# Side-chain substitutions in a minibinder against a Nocardioidaceae DUF4188 protein

Target, a DUF4188 domain-containing protein from Nocardioidaceae: MAMSTTSTSTTAGPPAYRGAADAAPSGVRGGALSADVGEDEVVLFVIGMRVNRLRRVRSWTYVARQMPAMLRELAALPDSPLLAFRSWWSGRDVMVTQVWRSAEELGRFARDQDHPHATAWREFNRRIAASADVGIWHETYVVRADQVESLYGNMPPIGLGAAYGLVPAGTRRATAAVRRVHGAAGDHALGQLD

Starting design, an 82-residue minibinder: DDPLSLKAMKTGLSIFKDSHKTFKEAGDKEKADMYKASVDELEEAIKKAEKGEDYDEELIKQIVGFAAYALFETEIFQIQTQ

In silico complex, binder last:
């Protein structure tokens, strides 16, 4: 659905949920909310696997059991740098989106050769190199907080909202989308929201 | 170019039964119901396949691919509850 909030008026964000006669389901937060990302950079790490050959059950079951190894190591840390994660599925693909406290901490965790998972990761890499039964990929994004825009209507907290908490949409710092609306002439051409 | 095998279907069924039991015991009705639906679809498809009867092969391929997610999610849940 396009959230083309036309009103210009100017209101940022989608319409608020109006379920007064209709209690929200458990865990759903009503209203137009945004993640309270603060001023620090935001680090998003996305990692996934694809079952390329369904009949190769040993290959993809092995990989699917090993993908959580990073999360297992992180769960053992008393002050984990992993702020939030969520697993996703589509067809033959499993993907995990992760919000990290800093790119430095993500990099340090990825390079650590002293953890027990290093042996399992070596075997994982060998299996990936040996055949195309399973694919794996990842992407890392490091962005300034002022380049982030987020909006949640009638959602439980996910993504940045789970990592940083949710606040009403009008209380956040400017985002890239808001800055494009308010550009250099924004004080004079306000209105446009929409 | 990726034919579905009876072994893959049975492996998926075993995975979904374990995931169903795990989330049922944890009191997560929504996930338990979701995995029970996959159990039911695979049990029916396996019965048809063993009799040489037709079943919706493209749907079952998607469900077997979903078993990879079920394995992942169940492992994550067990990590988070320990």
């Amino acid at each position: 659905m396009a959230m083309s909030t036309t009103s210009t008026s100017t209101t940022a964000g989608p319409p608020a949920y109006r379920g007064a006669a209709d209690a929200a389901p458990s865990g759903v937060r009503g209203g137009a909310l945004s993640a309270d990302v603060g001023e620090d950079e935001v680090v998003l790490f996305v990692i996934g696997m694809r079952v390329n050959r369904l009949r190769r059950v040993r290959s993809w079951t092995y990989v699917a059991r090993q993908m959580p190894a990073m999360l297992r190591e992180l769960a053992a840390l008393p002050d984990s740098p992993l702020l939030a994660f969520r697993s996703w599925w589509s067809g033959r693909d499993v993907m995990v989106t992760q919000v990290w406290r800093s790119a430095e901490e993500l990099g340090r965790f990825a390079r650590d050769q002293d953890h027990p998972h290093a042996t399992a990761w070596r075997e994982f890499n060998r299996r990936i190199a040996a055949s195309a039964d399973v694919g794996i990929w990842h992407e890392t994004y490091v962005v300034r907080a002022d380049q982030v825009e987020s909006l949640y209507g009638n959602m439980p907290p996910i993504g940045l909202g789970a990592a940083y908490g949710l606040v009403p949409a009008g209380t956040r710092r400017a985002t890239a989308a808001v800055r494009r609306v308010h550009g250099a002439a924004g004080d004079h051409a306000l209105g446009q929201l929409d | 170019d990726d034919p579905l095998s009876l072994k893959a279907m049975k492996t998926g069924l075993s995975i979904f039964k374990d995931s169903h039991k795990t989330f049922k015991e944890a009191g997560d009705k929504e996930k338990a119901d979701m995995y029970k639906a996959s159990v039911d679809e695979l049990e029916e498809a396996i019965k048809k396949a063993e009799k040489g009867e037709d079943y919706d092969e493209e749907l079952i391929k998607q469900i077997v691919g979903f078993a990879a997610y079920a394995l992942f999610e169940t492992e994550i849940f067990q990590i988070q509850t320990q």

The site on the target comprised an arginine-rich loop around Leu54, a helical stretch from Val57 through Trp60 to Arg72, and strands bearing Phe85, Trp89 and Val94, with Arg92 in a loop between them. Binder helix 3 lay against the helical stretch and strands, while helix 1 met target Val57 and Trp60 and the binder's N-terminal loop reached target Leu54 and Arg92.

All structures and outcomes were computed, not measured, with each effect inferred from how a prediction model rated the interface. Each mutant was made from, and compared with, the best design so far, termed the incumbent.

## Contacts around target Leu54, Trp60 and Trp89

The first mutant combined lysine 61 to tyrosine with phenylalanine 66 to tryptophan, and computed binding went down. In the starting design, these helix 3 residues rested against target Leu54 and Trp89, respectively. The mutant could not be placed reliably on the target. Added aromatic bulk may have fitted poorly, but neither substitution was tested alone.

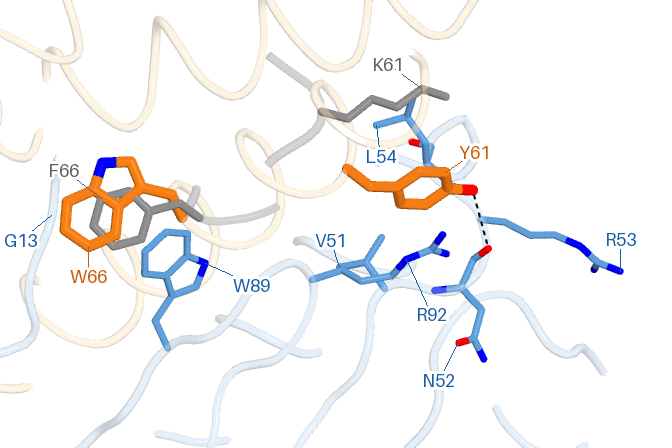
Lysine 61 to tyrosine and phenylalanine 66 to tryptophan, with old side chains gray, new ones orange and target residues, including Leu54, Trp89 and Arg92, blue. These views use one predicted model apiece and draw its polar contacts as dashes; the text counts only contacts that most of the models share.

Threonine 11 to asparagine, together with lysine 61 to arginine, made the modelled interaction much weaker. Thr11, in binder helix 1, had touched target Val57, and Lys61 had lain against target Leu54. No dependable new contacts emerged. Both partners are aliphatic, so losing threonine's methyl group or introducing arginine's broad polar tip may have spoiled the packing.

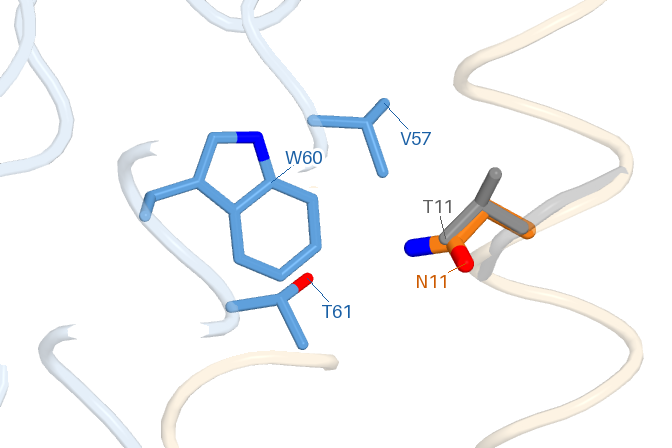
Threonine 11 to asparagine, with target Val57, Trp60 and Thr61.

Changing lysine 7 to histidine and alanine 67 to leucine sharply reduced predicted binding. Binder Lys7 had contacted target Val57 from helix 1, and Ala67 had met target Trp60 from helix 3. Alanine lets a helix approach an indole ring closely, and leucine may have been too large, although the mutant's uncertain placement and second substitution left this unresolved.

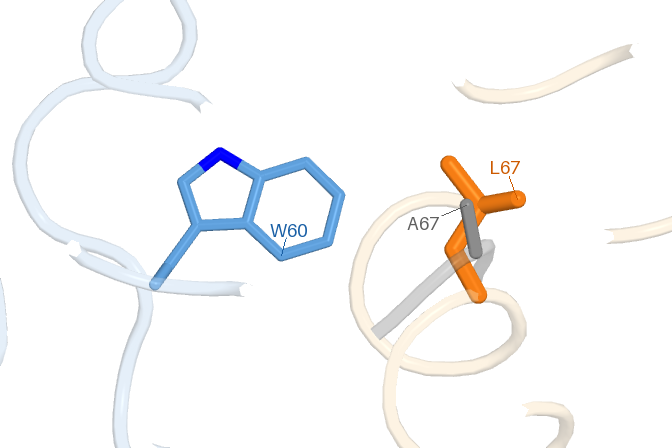
Alanine 67 to leucine beside target Trp60.

Leucine 4 to aspartate with phenylalanine 66 to tryptophan was computed to be highly unfavorable. Leu4, in the binder's N-terminal loop, had only grazed target Leu54, while Phe66 had leaned on target Trp89. Like the earlier Trp66 mutant, this one yielded no well-defined complex. That cast suspicion on the larger ring, though the partner substitutions could have accounted for both results. The starting design remained the incumbent.

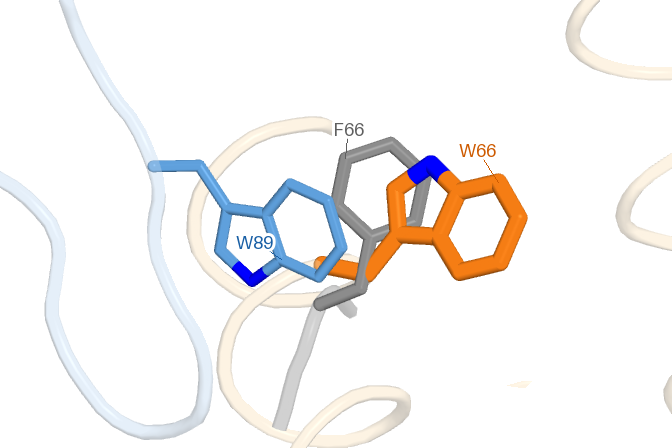
Phenylalanine 66 to tryptophan beside target Trp89.

## Binder position 65 and the N-terminal segment

With glycine 65 to tyrosine and isoleucine 79 to phenylalanine, computed binding went up. Gly65, in binder helix 3, had scarcely reached the target, whereas Tyr65 packed against target Val51, Leu54 and Arg92 and hydrogen-bonded to that arginine. Further along the helix, Phe79 kept the contact with target Arg72, while binder Gln80 lost its contact with target Phe85. The tyrosine plausibly filled vacant space with a ring suited to both nonpolar and polar neighbors, though its share of the gain was not isolated. Both substitutions were carried forward.

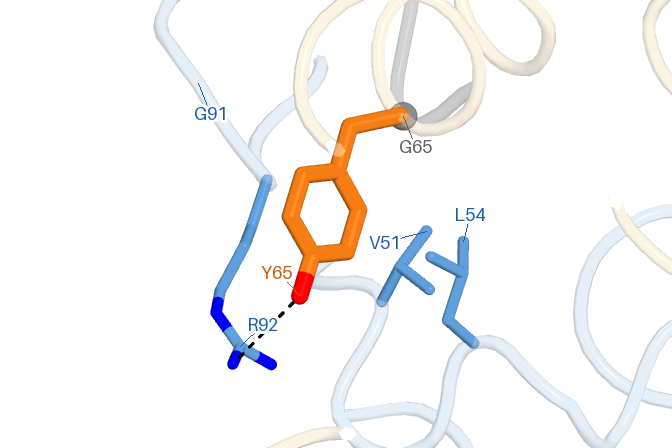
Glycine 65 to tyrosine, with target Val51, Leu54, Gly91 and Arg92.

Aspartate 2 to lysine plus alanine 8 to leucine greatly weakened the modelled interaction. From the binder's loop, Asp2 had formed a salt bridge with target Arg92, hydrogen-bonded to the backbone of target Leu54 and touched target Arg53. Ala8, in helix 1, had lightly brushed target Leu54 and Val57. The mutant's position was uncertain, but repulsion between lysine and the arginines was a likely factor, perhaps compounded by crowding at position 8.

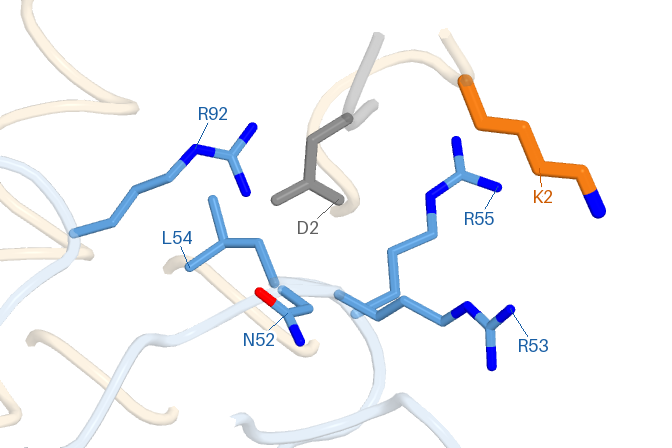
Aspartate 2 to lysine, overlaid on the incumbent's pose, with target Arg53, Leu54, Arg55 and Arg92.

The next mutant changed tyrosine 65 to histidine and returned phenylalanine 79 to isoleucine, and predicted binding was severely reduced. No trustworthy arrangement replaced the contacts of Tyr65 with target Val51, Leu54 and Arg92, or that of Phe79 with target Arg72. The smaller, more polar histidine may have covered its patch poorly, and the reversion may also have contributed.

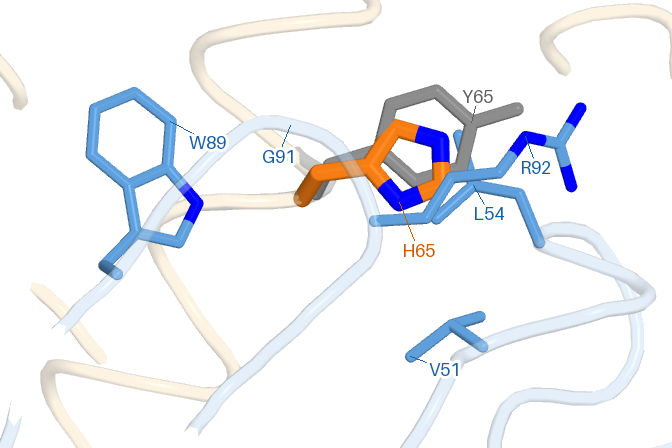
Tyrosine 65 to histidine, with target Val51, Leu54, Trp89 and Arg92.

When leucine 4 to tryptophan accompanied tyrosine 65 to glutamine, computed binding fell steeply. Binder Leu4 had made only glancing contact with target Leu54 and Arg55, and the model did not settle on a placement for the mutant. Glutamine can form hydrogen bonds but lacks the ring that Tyr65 laid against target Val51 and Leu54. The result was consistent with a preference for a large aromatic there, although tryptophan in the loop offered another explanation.

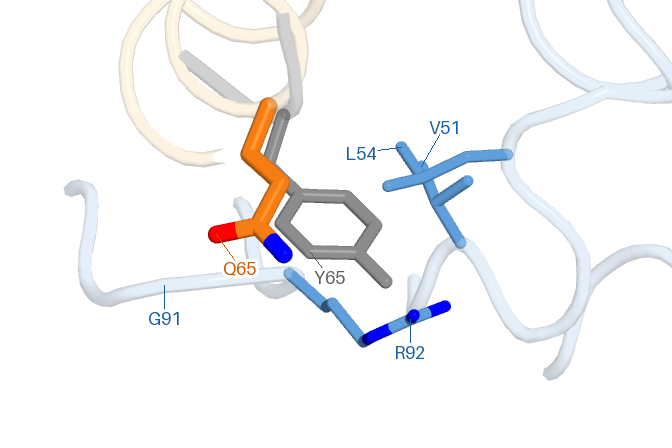
Tyrosine 65 to glutamine, with target Val51, Leu54, Gly91 and Arg92.

The single substitution lysine 7 to glutamate was computed to be strongly unfavorable. In the incumbent, binder Lys7 rested on target Val57; with glutamate, the complex became too uncertain to interpret. An acid might have seemed suitable, since the lysine had sat near target Arg58 in the starting design. The contacts did not explain the loss.

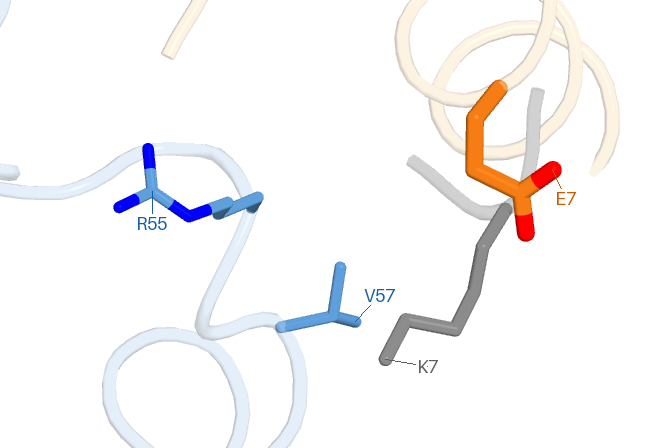
Lysine 7 to glutamate, with target Arg55 and Val57.

## The middle of binder helix 3

Alanine 68 to methionine and tyrosine 69 to glutamate together left the modelled interaction far weaker. Binder Ala68 had sat against target Trp60, and Tyr69 had spanned target Ser87, Trp88, Trp89 and Val94. The new side chains could not be located with confidence. Methionine may have crowded Trp60, and glutamate would have put a charge on a largely nonpolar strand surface.

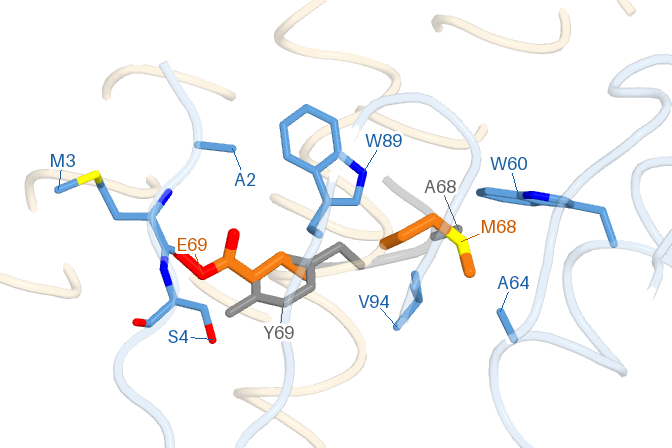
Alanine 68 to methionine and tyrosine 69 to glutamate, with target residues including Trp60, Ala64, Trp89 and Val94.

At the same positions, alanine 68 to proline with tyrosine 69 to phenylalanine greatly reduced predicted binding. Again, no reliable complex showed what became of the contacts with target Trp60 and the strands. Proline was the likelier cause, because it breaks backbone hydrogen bonding within a helix, whereas phenylalanine removed only a hydroxyl.

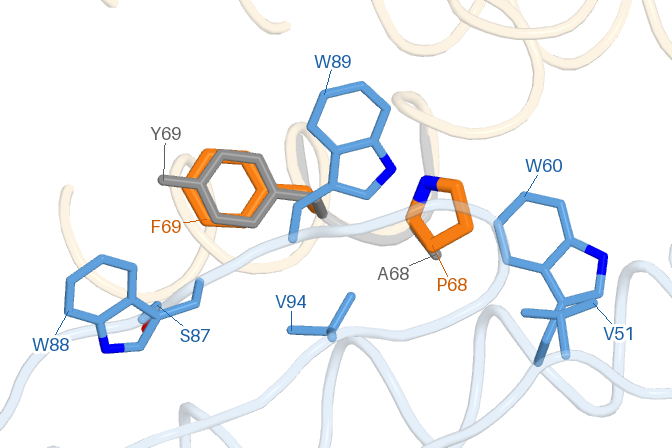
Alanine 68 to proline and tyrosine 69 to phenylalanine, with target Trp60, Ser87, Trp88, Trp89 and Val94.

Phenylalanine 72 to methionine, paired with glutamine 78 to lysine, sent computed binding up by a large margin. Binder Met72 touched the same target residues as the phenylalanine: Met67, Pro68, Ser87, Val94 and Val96. Position 78 made no persistent target contact in either form. Elsewhere, binder Ala8 gained packing against target Leu54, but Lys7 came near the like charge of target Arg58, Asp2 lost its packing against target Arg92, and Glu75 lost a salt bridge to target Arg65.

Flexible methionine may have fitted the pocket between the target's helix and strands better than a rigid ring. The contacts alone did not account for the size of the gain, however, and a contribution from Lys78 could not be excluded. This mutant became the incumbent.

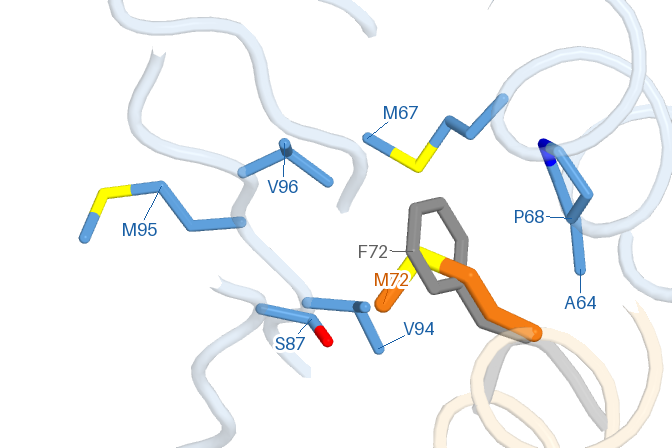
Phenylalanine 72 to methionine, with target Met67, Pro68, Ser87, Val94 and Val96.

## The interface rim and the aromatic contacts

Serine 5 to threonine left predicted binding essentially unchanged. Ser5, in the binder's loop, had packed against target Arg55, which threonine only skimmed, and binder Lys7 was no longer close to target Arg58. These small shifts may have cancelled out or mattered little. The incumbent kept its serine.

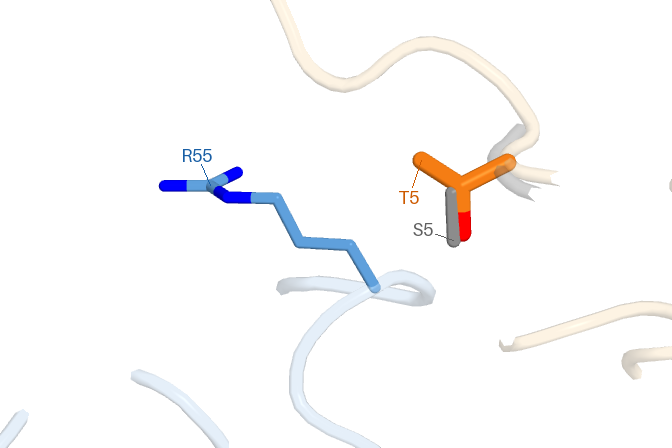
Serine 5 to threonine beside target Arg55.

On changing leucine 59 to lysine, the modelled interaction got stronger. Neither side chain at this helix 3 position held a steady contact with the target. Nevertheless, binder Asp2 regained its packing against target Arg92, Glu75 recovered its salt bridge to target Arg65, and Lys7 no longer lay near target Arg58. The effect was presumably indirect, perhaps because lysine suited that part of the binder's helix better. The substitution was retained.

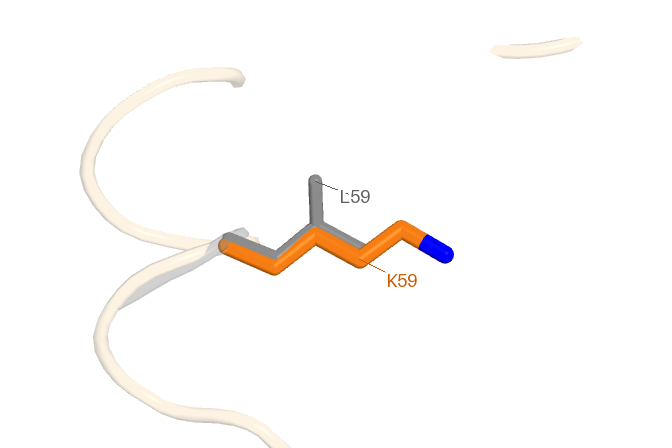
Leucine 59 to lysine, with no target residue near enough to be drawn.

Tyrosine 65 to tryptophan with tyrosine 69 to phenylalanine was computed to be roughly neutral. Binder Trp65 still covered target Val51, Leu54 and Arg92, adding Gly91 but lacking the hydrogen bond. Phe69 preserved the tyrosine's strand contacts. Binder Asp2 lost its packing against target Arg92, and Glu75 its salt bridge to target Arg65. Aromatic packing thus appeared more important than either hydroxyl, which also pointed to proline as the problem in the earlier Phe69 mutant. Both tyrosines stayed in the incumbent.

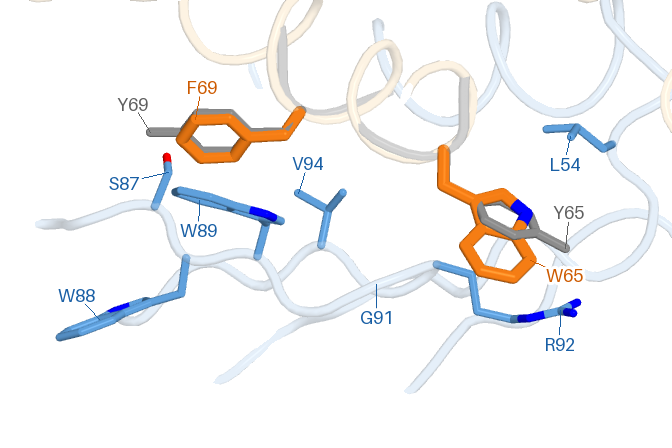
Tyrosine 65 to tryptophan and tyrosine 69 to phenylalanine, with target Leu54, Trp88, Trp89, Gly91, Arg92 and Val94.

Leucine 4 to proline drove computed binding sharply down. Binder Leu4 had been in marginal contact with target Leu54 and Arg55, and the mutant had no credible docked arrangement. Losing so light a contact seemed an insufficient explanation. Proline directly after binder Pro3 may instead have reshaped the loop that presented Asp2, a sensitivity compatible with the earlier aspartate and tryptophan mutants at position 4. Leucine was kept.

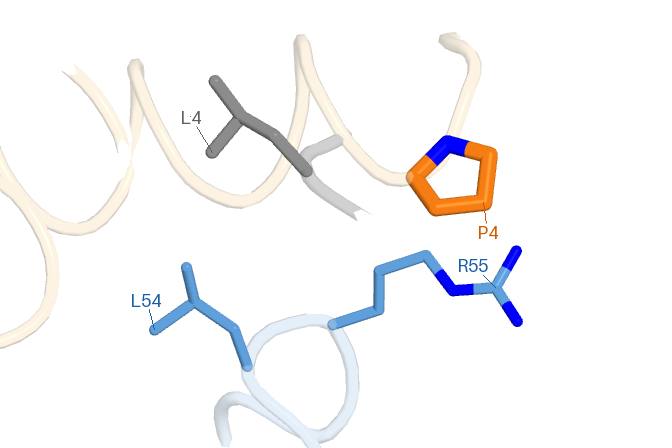
Leucine 4 to proline, overlaid on the incumbent's pose, with target Leu54 and Arg55.

## The interface as a whole

The best design carried glycine 65 to tyrosine, isoleucine 79 to phenylalanine, phenylalanine 72 to methionine, glutamine 78 to lysine and leucine 59 to lysine. Its predicted binding was greatly improved over the start, and its interface was modelled with confidence.

Final design: DDPLSLKAMKTGLSIFKDSHKTFKEAGDKEKADMYKASVDELEEAIKKAEKGEDYDEEKIKQIVYFAAYALMETEIFKFQTQ

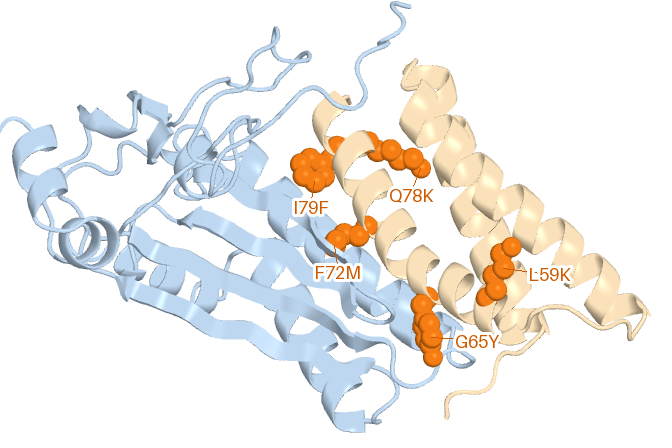
The whole final complex, with the target pale blue, the binder pale orange and side chains that differ from the start as orange spheres.

The predictions favored a largely nonpolar face on binder helix 3. It carried a large aromatic at position 65 against target Val51, Leu54 and Arg92, tyrosine or phenylalanine at 69 across the strands, and methionine at 72 between target Met67 and Val96. Alanines at 67 and 68 lay against target Trp60, Phe66 met target Trp89, and Ile76 and Phe79 covered target Pro68 and Leu71. Lysine was favored away from the interface at binder position 59. The preferences on the nonpolar face were less certain individually, since they rested on paired substitutions or on contacts alone.

At the rim, the favored design paired binder Asp2 with target Arg92 and binder Glu75 with target Arg65, while keeping its own Leu4, Lys7 and Thr11. The predictions argued most directly against proline at binder position 4 and glutamate at 7, so an acid was not welcome everywhere near the target's arginines. More tentatively, they disfavored a positive charge at 2, smaller polar residues at 65, extra bulk at 66 to 68, proline at 68 and an acid at 69.